Q: The target is a DUF636 domain protein from Aspergillus, with this sequence: MVVGGCFCGNIRVEYNGEPIISALCHCYDCRKLTGTLFTYSFVVHKADLKITGSPKEVAKRADSGNHIKNYFCSDCGTPIYGHKITPSGTPEEITILRAGISTILSF

The starting minibinder is: GLFTLTIRVPKNNLTDDFEIIGEEDEDDEGDSEENRREALELARLVIRGLRDESKMYLAAYEALKKPFDFIIMLDPKGIYTITFIRR

In silico complex, binder last:
Amino acid sequence: MVVGGCFCGNIRVEYNGEPIISALCHCYDCRKLTGTLFTYSFVVHKADLKITGSPKEVAKRADSGNHIKNYFCSDCGTPIYGHKITPSGTPEEITILRAGISTILSF
Amino acid sequence: GLFTLTIRVPKNNLTDDFEIIGEEDEDDEGDSEENRREALELARLVIRGLRDESKMYLAAYEALKKPFDFIIMLDPKGIYTITFIRR
């Protein structure tokens, strides 16, 4: 179980279950999205994730080739999650939840 | 050209005896042998960082210099899959 939220508290998240996978990423996009050397994320089922508040989509260059839409708190800037977009343009069932916003972890 | 190297290592046996499970180099004009050598050097640093969290920043710093991206995934069975990417 994950319970967490952004720095200002306007966004809250809850995920019930175990992550499909956890990932520590030192890729270009993650470093630019967060301004840190790493992101640590839980890959989770979108249907099991509850989000309270209204994360905003991160702007990106049209020619990036990046298939992931990323979301943040527009009030305090905290990165919240990303999700992959299918070739048809619909979100996949998978959400990449930023583990660092967690207040409670219980697996 | 894009170079990738993927390794697999159990969380309960973090040693330099990792398994290479994939390698691709999209640019035949590149230095595939050098890319592999540098990726393997980085892999050893990343594995040290998995054993000693304070060392992971050294792996990240060396990755920035080469350069390489890397992504560490851990599944529920306790198996790390680590991908190294150079553009």

A: All structures and outcomes here come from computational predictions of the interface, not from measurements.

Q: What does P to R at position 76 do to the binder's affinity?

A: It raises predicted affinity greatly. In this binder loop, proline only grazes the target's P19 and I20, while arginine hydrogen-bonds to the backbone of the target's E18 and P19. Its long side chain carries hydrogen-bond donors that proline lacks, which probably explains the gain. This variant becomes the parent sequence.

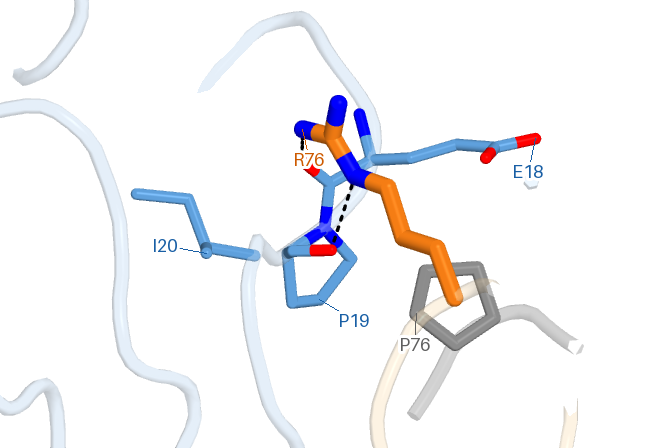
P to R at position 76 near the target's E18, P19 and I20, with the old side chain gray, the new one orange and target residues blue. Dashes in these pictures mark polar contacts in a single prediction; the description keeps to bonds found in a majority of the models.

Q: Imagine a variant with L to M at position 64 and R to P at position 76. How would its affinity compare with the parent's?

A: It is predicted to be lower. In the binder's second helix, L64 rests against the target's H26 and R31; methionine keeps H26 but trades R31 for L37. Proline gives up the hydrogen bonds to the target's E18 and P19. That loss is a likely cause, though methionine's own effect is not isolated. The parent stays.

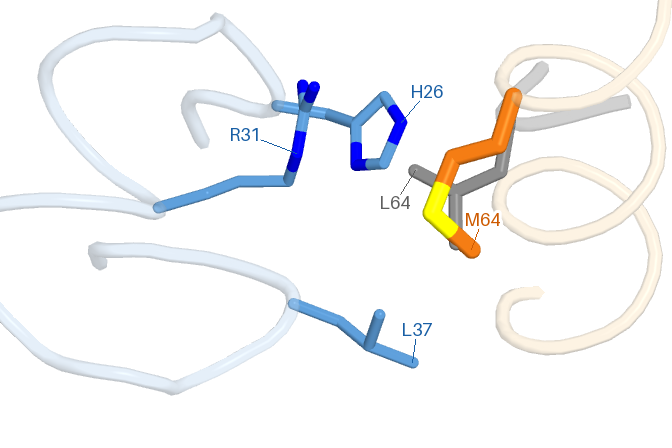
L to M at position 64, with the target's H26, R31 and L37.

Q: Would swapping the parent for M to S at position 56 improve our hit?

A: No, it is a large predicted setback, and the variant has no reliable bound arrangement. M56, in the binder's second helix, touches the target's F38 in the starting design but has no consistent target contact in the parent, so contacts do not explain the drop. Small, polar serine may remove hydrophobic bulk that supports the binding face. M56 stays.

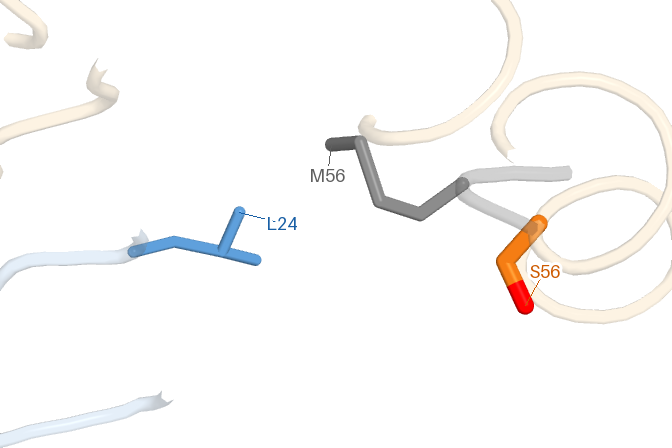
M to S at position 56, with the target's L24.

Q: Does R to F at position 76 make the binder stickier?

A: No, it is predicted to be far less sticky, with no dependable placement on the target. Phenylalanine's ring cannot donate the hydrogen bonds that arginine makes to the target's E18 and P19, and its rigid bulk may fit poorly beside that loop. R76 stays.

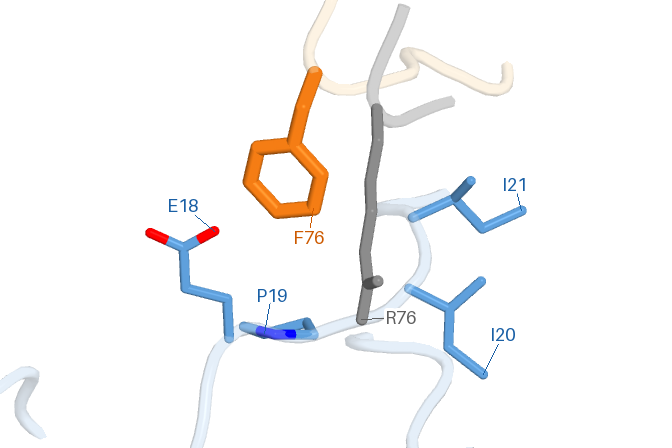
R to F at position 76, with the target's E18, P19, I20 and I21.

Q: Describe how the variant with R to K at position 76 binds compared with the parent.

A: It binds more weakly in the prediction. Lysine keeps the positive charge but only brushes the target's E18, P19 and I20, without the backbone hydrogen bonds. Charge alone seems insufficient; arginine's reach and broad, flat guanidinium group probably matter. The parent is unchanged.

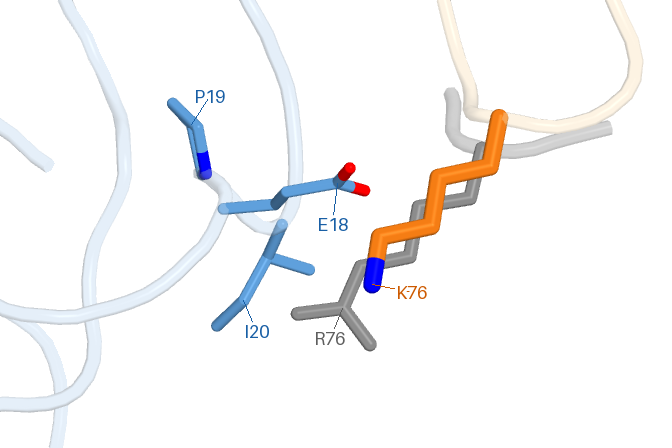
R to K at position 76, with the target's E18, P19 and I20.

Q: Is L to Y at position 64 something I'd regret ordering?

A: Probably, since predicted binding gets worse. Tyrosine keeps leucine's contacts with the target's H26 and R31, reaches L37 and adds a hydrogen bond to R31. Those additions do not explain a decline, though the larger ring might strain the helix's fit against the target. L64 stays.

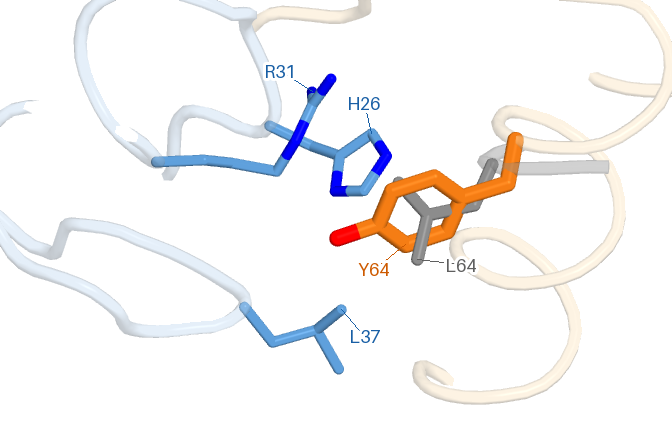
L to Y at position 64, with the target's H26, R31 and L37.

Q: What does D to M at position 75 do to affinity?

A: It lowers predicted affinity. In the binder's third strand, aspartate lightly touches the target's I20 and I21, whereas methionine settles against I21. Next door, the binder's R76 shifts a hydrogen bond from the backbone of the target's E18 to that of I20. The new hydrophobic contact may come at the price of a less favorable arginine position. D75 stays.

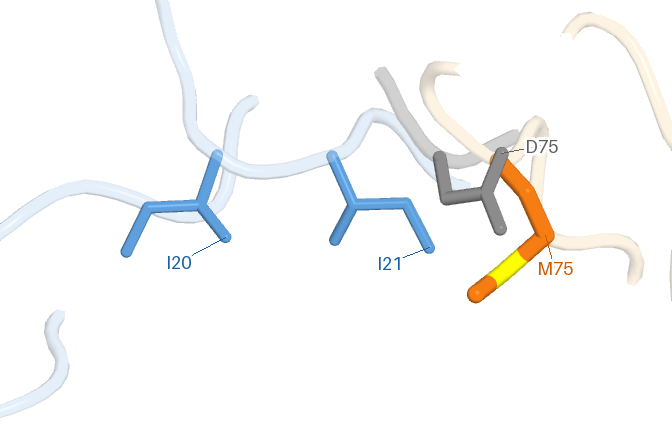
D to M at position 75, with the target's I20 and I21.

Q: Imagine changing only R to M at position 76. How would affinity compare?

A: It is expected to be lower than the parent's. Methionine is long and flexible, but it just skims the target's E18, P19 and I20 and cannot replace arginine's hydrogen bonds. Together with proline, phenylalanine and lysine, it suggests that this site needs both reach and well-placed donors. R76 stays.

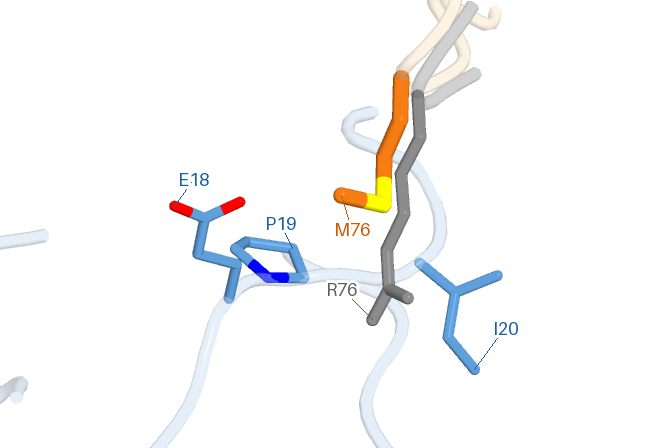
R to M at position 76, with the target's E18, P19 and I20.

Q: Would D to Y at position 69 improve our hit?

A: No, the predicted setback is large, and no convincing complex emerges. In the binder's third strand, D69 lies against the target's C27, hydrogen-bonds to the backbone of Y28 and forms a salt bridge with R31. Tyrosine replaces a compact carboxylate with a bulky neutral ring, which probably suits this polar site poorly. The parent stands.

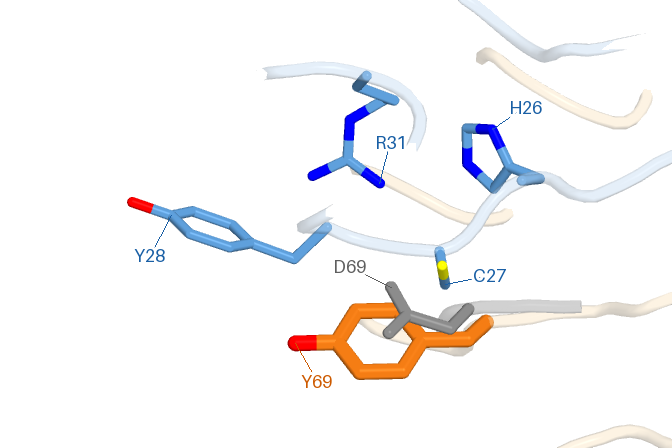
D to Y at position 69, with the target's H26, C27, Y28 and R31.

Q: Does D to E at position 69 make the binder stickier?

A: Yes, it is predicted to be stickier. Glutamate keeps the contact with the target's C27 and the hydrogen bond to the Y28 backbone, but loses the salt bridge with R31, which therefore seems dispensable. The contacts do not explain the gain; the extra methylene may let the carboxylate meet the backbone more comfortably. E69 joins R76 in the parent sequence.

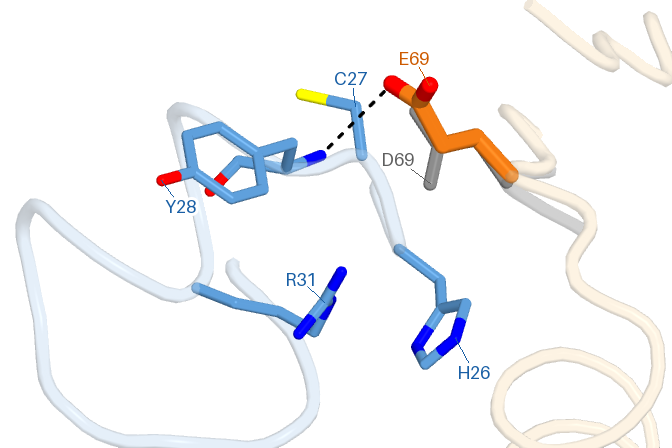
D to E at position 69, with the target's H26, C27, Y28 and R31.

Q: Describe how the variant with F to L at position 70 binds compared with the parent.

A: Modelled binding is much weaker, and the binder's placement becomes uncertain. F70, in the binder's third strand, pairs backbone to backbone with the target's H26 and lies against H26 and F38. Leucine could make the same backbone bond, so the loss probably reflects the missing aromatic surface. F70 stays.

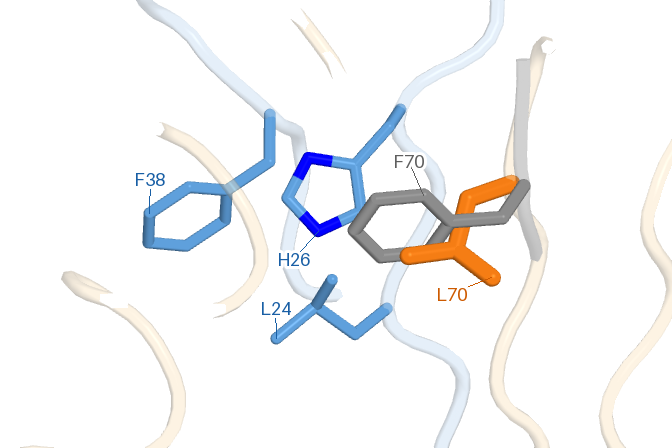
F to L at position 70, with the target's L24, H26 and F38.

Q: Would I regret ordering E to G at position 69?

A: Probably, as predicted binding gets far worse. Glycine makes only glancing contact with the target's H26 and C27, and the hydrogen bond to Y28 disappears. The binder's M56 gains contact with the target's L24, apparently too little to compensate. Losing the carboxylate and loosening the strand could both contribute. E69 stays.

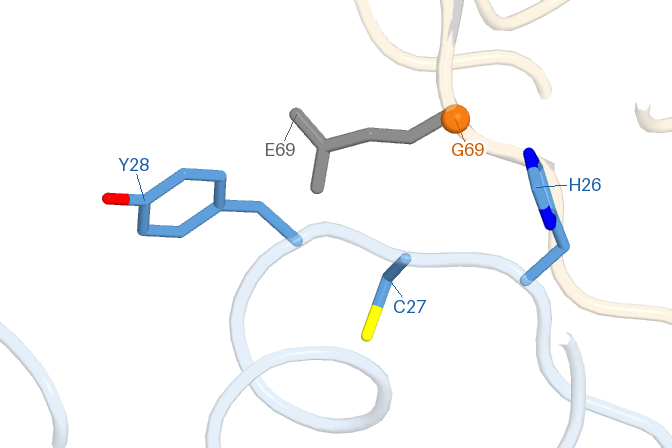
E to G at position 69, with the target's H26, C27 and Y28.

Q: What do I to V at position 72 and L to R at position 74 together do to affinity?

A: They raise predicted affinity. Both sit in the binder's third strand and keep their backbone hydrogen bonds, 72 with the target's L24 and 74 with its S22. Valine gives up isoleucine's side-chain contact with L24, which the binder's M56 now touches. The smaller residue may make room for methionine, but neither substitution can be credited alone. Both enter the parent sequence.

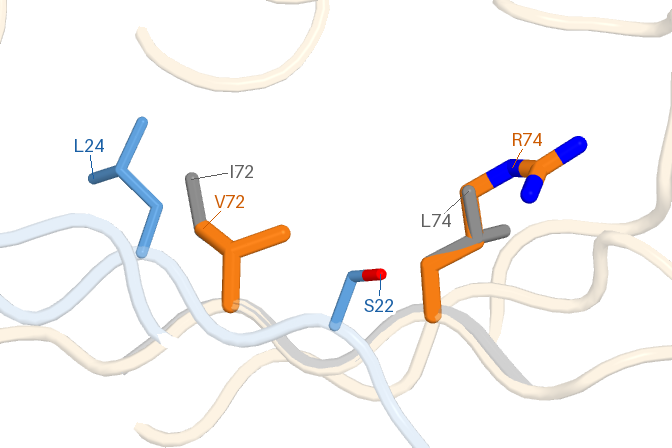
I to V at position 72 and L to R at position 74, with the target's S22 and L24.

Q: Imagine a variant differing only by M to V at position 73. How would its affinity compare?

A: It is predicted to be lower. Both side chains reach from the binder's third strand to the target's I21, so the contacts offer no clear explanation. Longer, more flexible methionine may cover that hydrophobic residue better than short, branched valine. M73 stays.

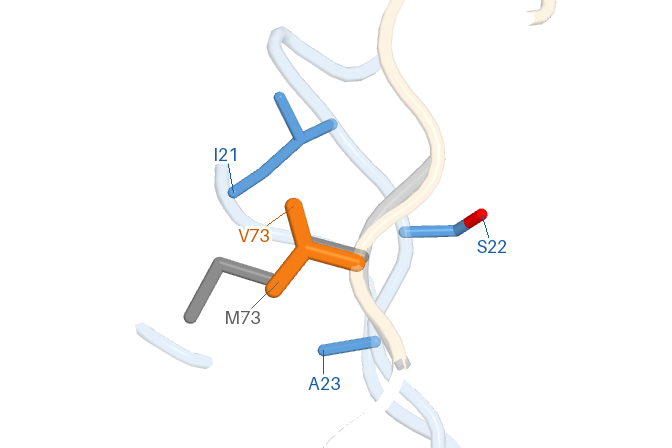
M to V at position 73, with the target's I21, S22 and A23.

Q: Would swapping in E to P at position 53 improve our hit?

A: Yes, it is a predicted improvement. Neither residue makes a lasting target contact from this position in the binder's second helix, so any effect is probably indirect. Proline restricts the backbone and removes a negative charge, and either might help, but the cause is unclear. P53 joins the parent sequence.

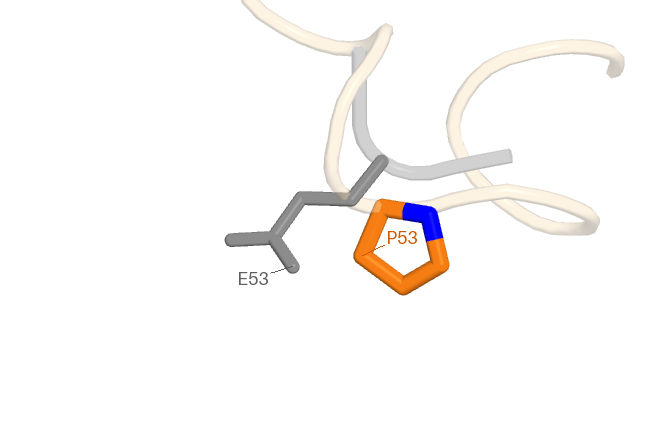
E to P at position 53, with no target residue close enough to be drawn.

Q: Does I to F at position 71 make the binder stickier?

A: No, it is predicted to be less sticky. Either residue meets the target's C25 from the binder's third strand, leaving the difference unexplained by contacts. Beta-branched isoleucine favors a strand conformation and may fit here better than a broad ring. I71 stays.

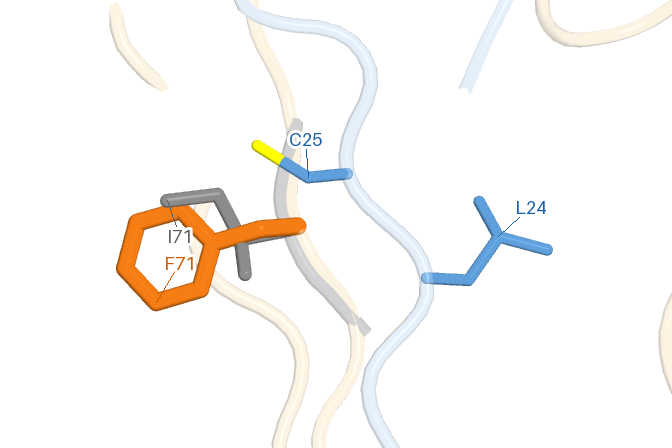
I to F at position 71, with the target's L24 and C25.

Q: Describe how the variant with A to L at position 63 binds compared with the parent.

A: It is predicted to bind more weakly. In the binder's second helix, alanine scarcely reaches the target's H26, while leucine presses against F38. Other contacts rearrange: the binder's L64, F70 and I71 gain the target's L37, F38 and A23, respectively, while the binder's M56, A60 and L64 lose L24, F38 and H26. The added bulk seems to push the helix into a poorer fit. A63 stays.

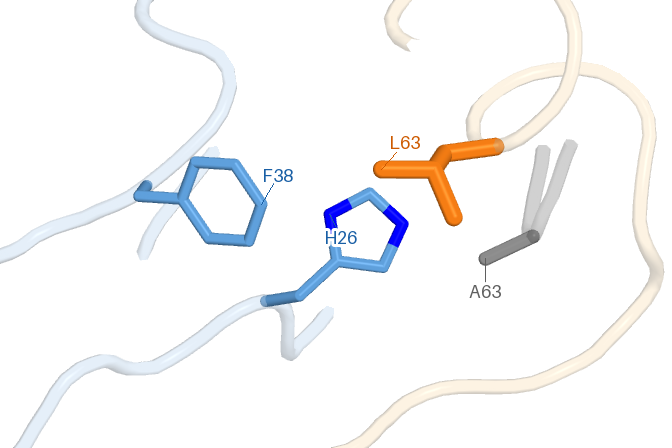
A to L at position 63, with the target's H26 and F38.

Q: Would I regret ordering L to Q at position 64 with F to S at position 70?

A: Probably, because predicted binding is far worse, with no trustworthy bound structure. In the parent, the binder's L64 touches the target's H26 and R31, and its F70 both lies against H26 and pairs with that residue's backbone. Making both polar likely strips the hydrophobic cover around H26, although their shares of the loss cannot be separated. The parent stays.

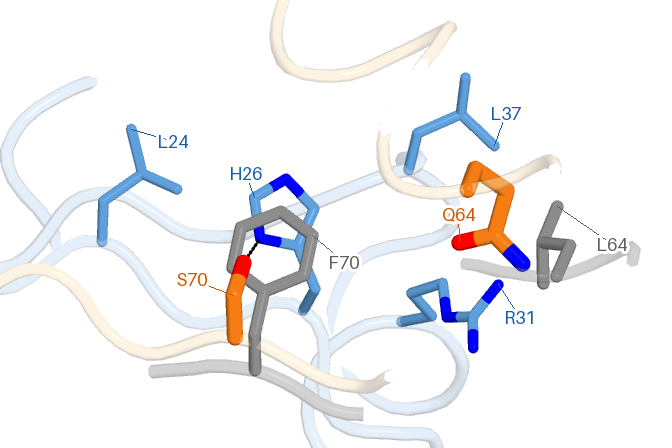
L to Q at position 64 and F to S at position 70, with the target's L24, H26, R31 and L37.

Q: Which design comes out best overall?

A: It combines E to P at position 53, D to E at 69, I to V at 72, L to R at 74 and P to R at 76. It is predicted to bind far better than the starting design, with a confidently modelled interface. Its sequence is: GLFTLTIRVPKNNLTDDFEIIGEEDEDDEGDSEENRREALELARLVIRGLRDPSKMYLAAYEALKKPFEFIVMRDRKGIYTITFIRR

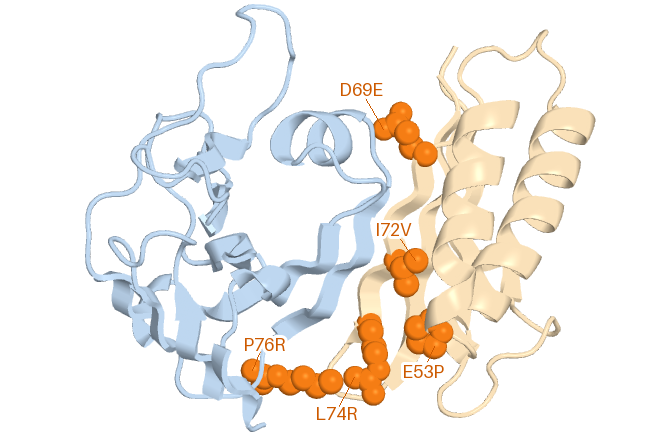
The whole final complex, with the target pale blue, the binder pale orange and side chains that differ from the start as orange spheres.

Q: What does this target want from a binder?

A: The predictions favor a strand that pairs with the target's own, through backbone hydrogen bonds from binder positions 70, 72 and 74 to the target's H26, L24 and S22. Along it, they favor aromatic F70 against the target's H26, branched I71 against C25 and long, hydrophobic M73 against I21. The binder's V72 and R74 are supported only as a pair.

At the strand's ends, they favor side chains that hydrogen-bond to the target's backbone: glutamate at binder position 69 for Y28, and arginine at 76 for E18 and P19.

In the binder's helix, they favor hydrophobic M56 near the target's L24 and F38, and L64 against H26 and R31, with small A60 nestled by H26, L37 and F38. Proline at binder position 53 appears to help indirectly.

The predictions argue against extra bulk at binder positions 63, 64 and 71, smaller side chains at 56, 70 and 73, tyrosine or glycine at 69, methionine at 75, and every tested replacement for R76, even lysine. Added contacts are not enough here when they disturb a fit that the predictions already favor.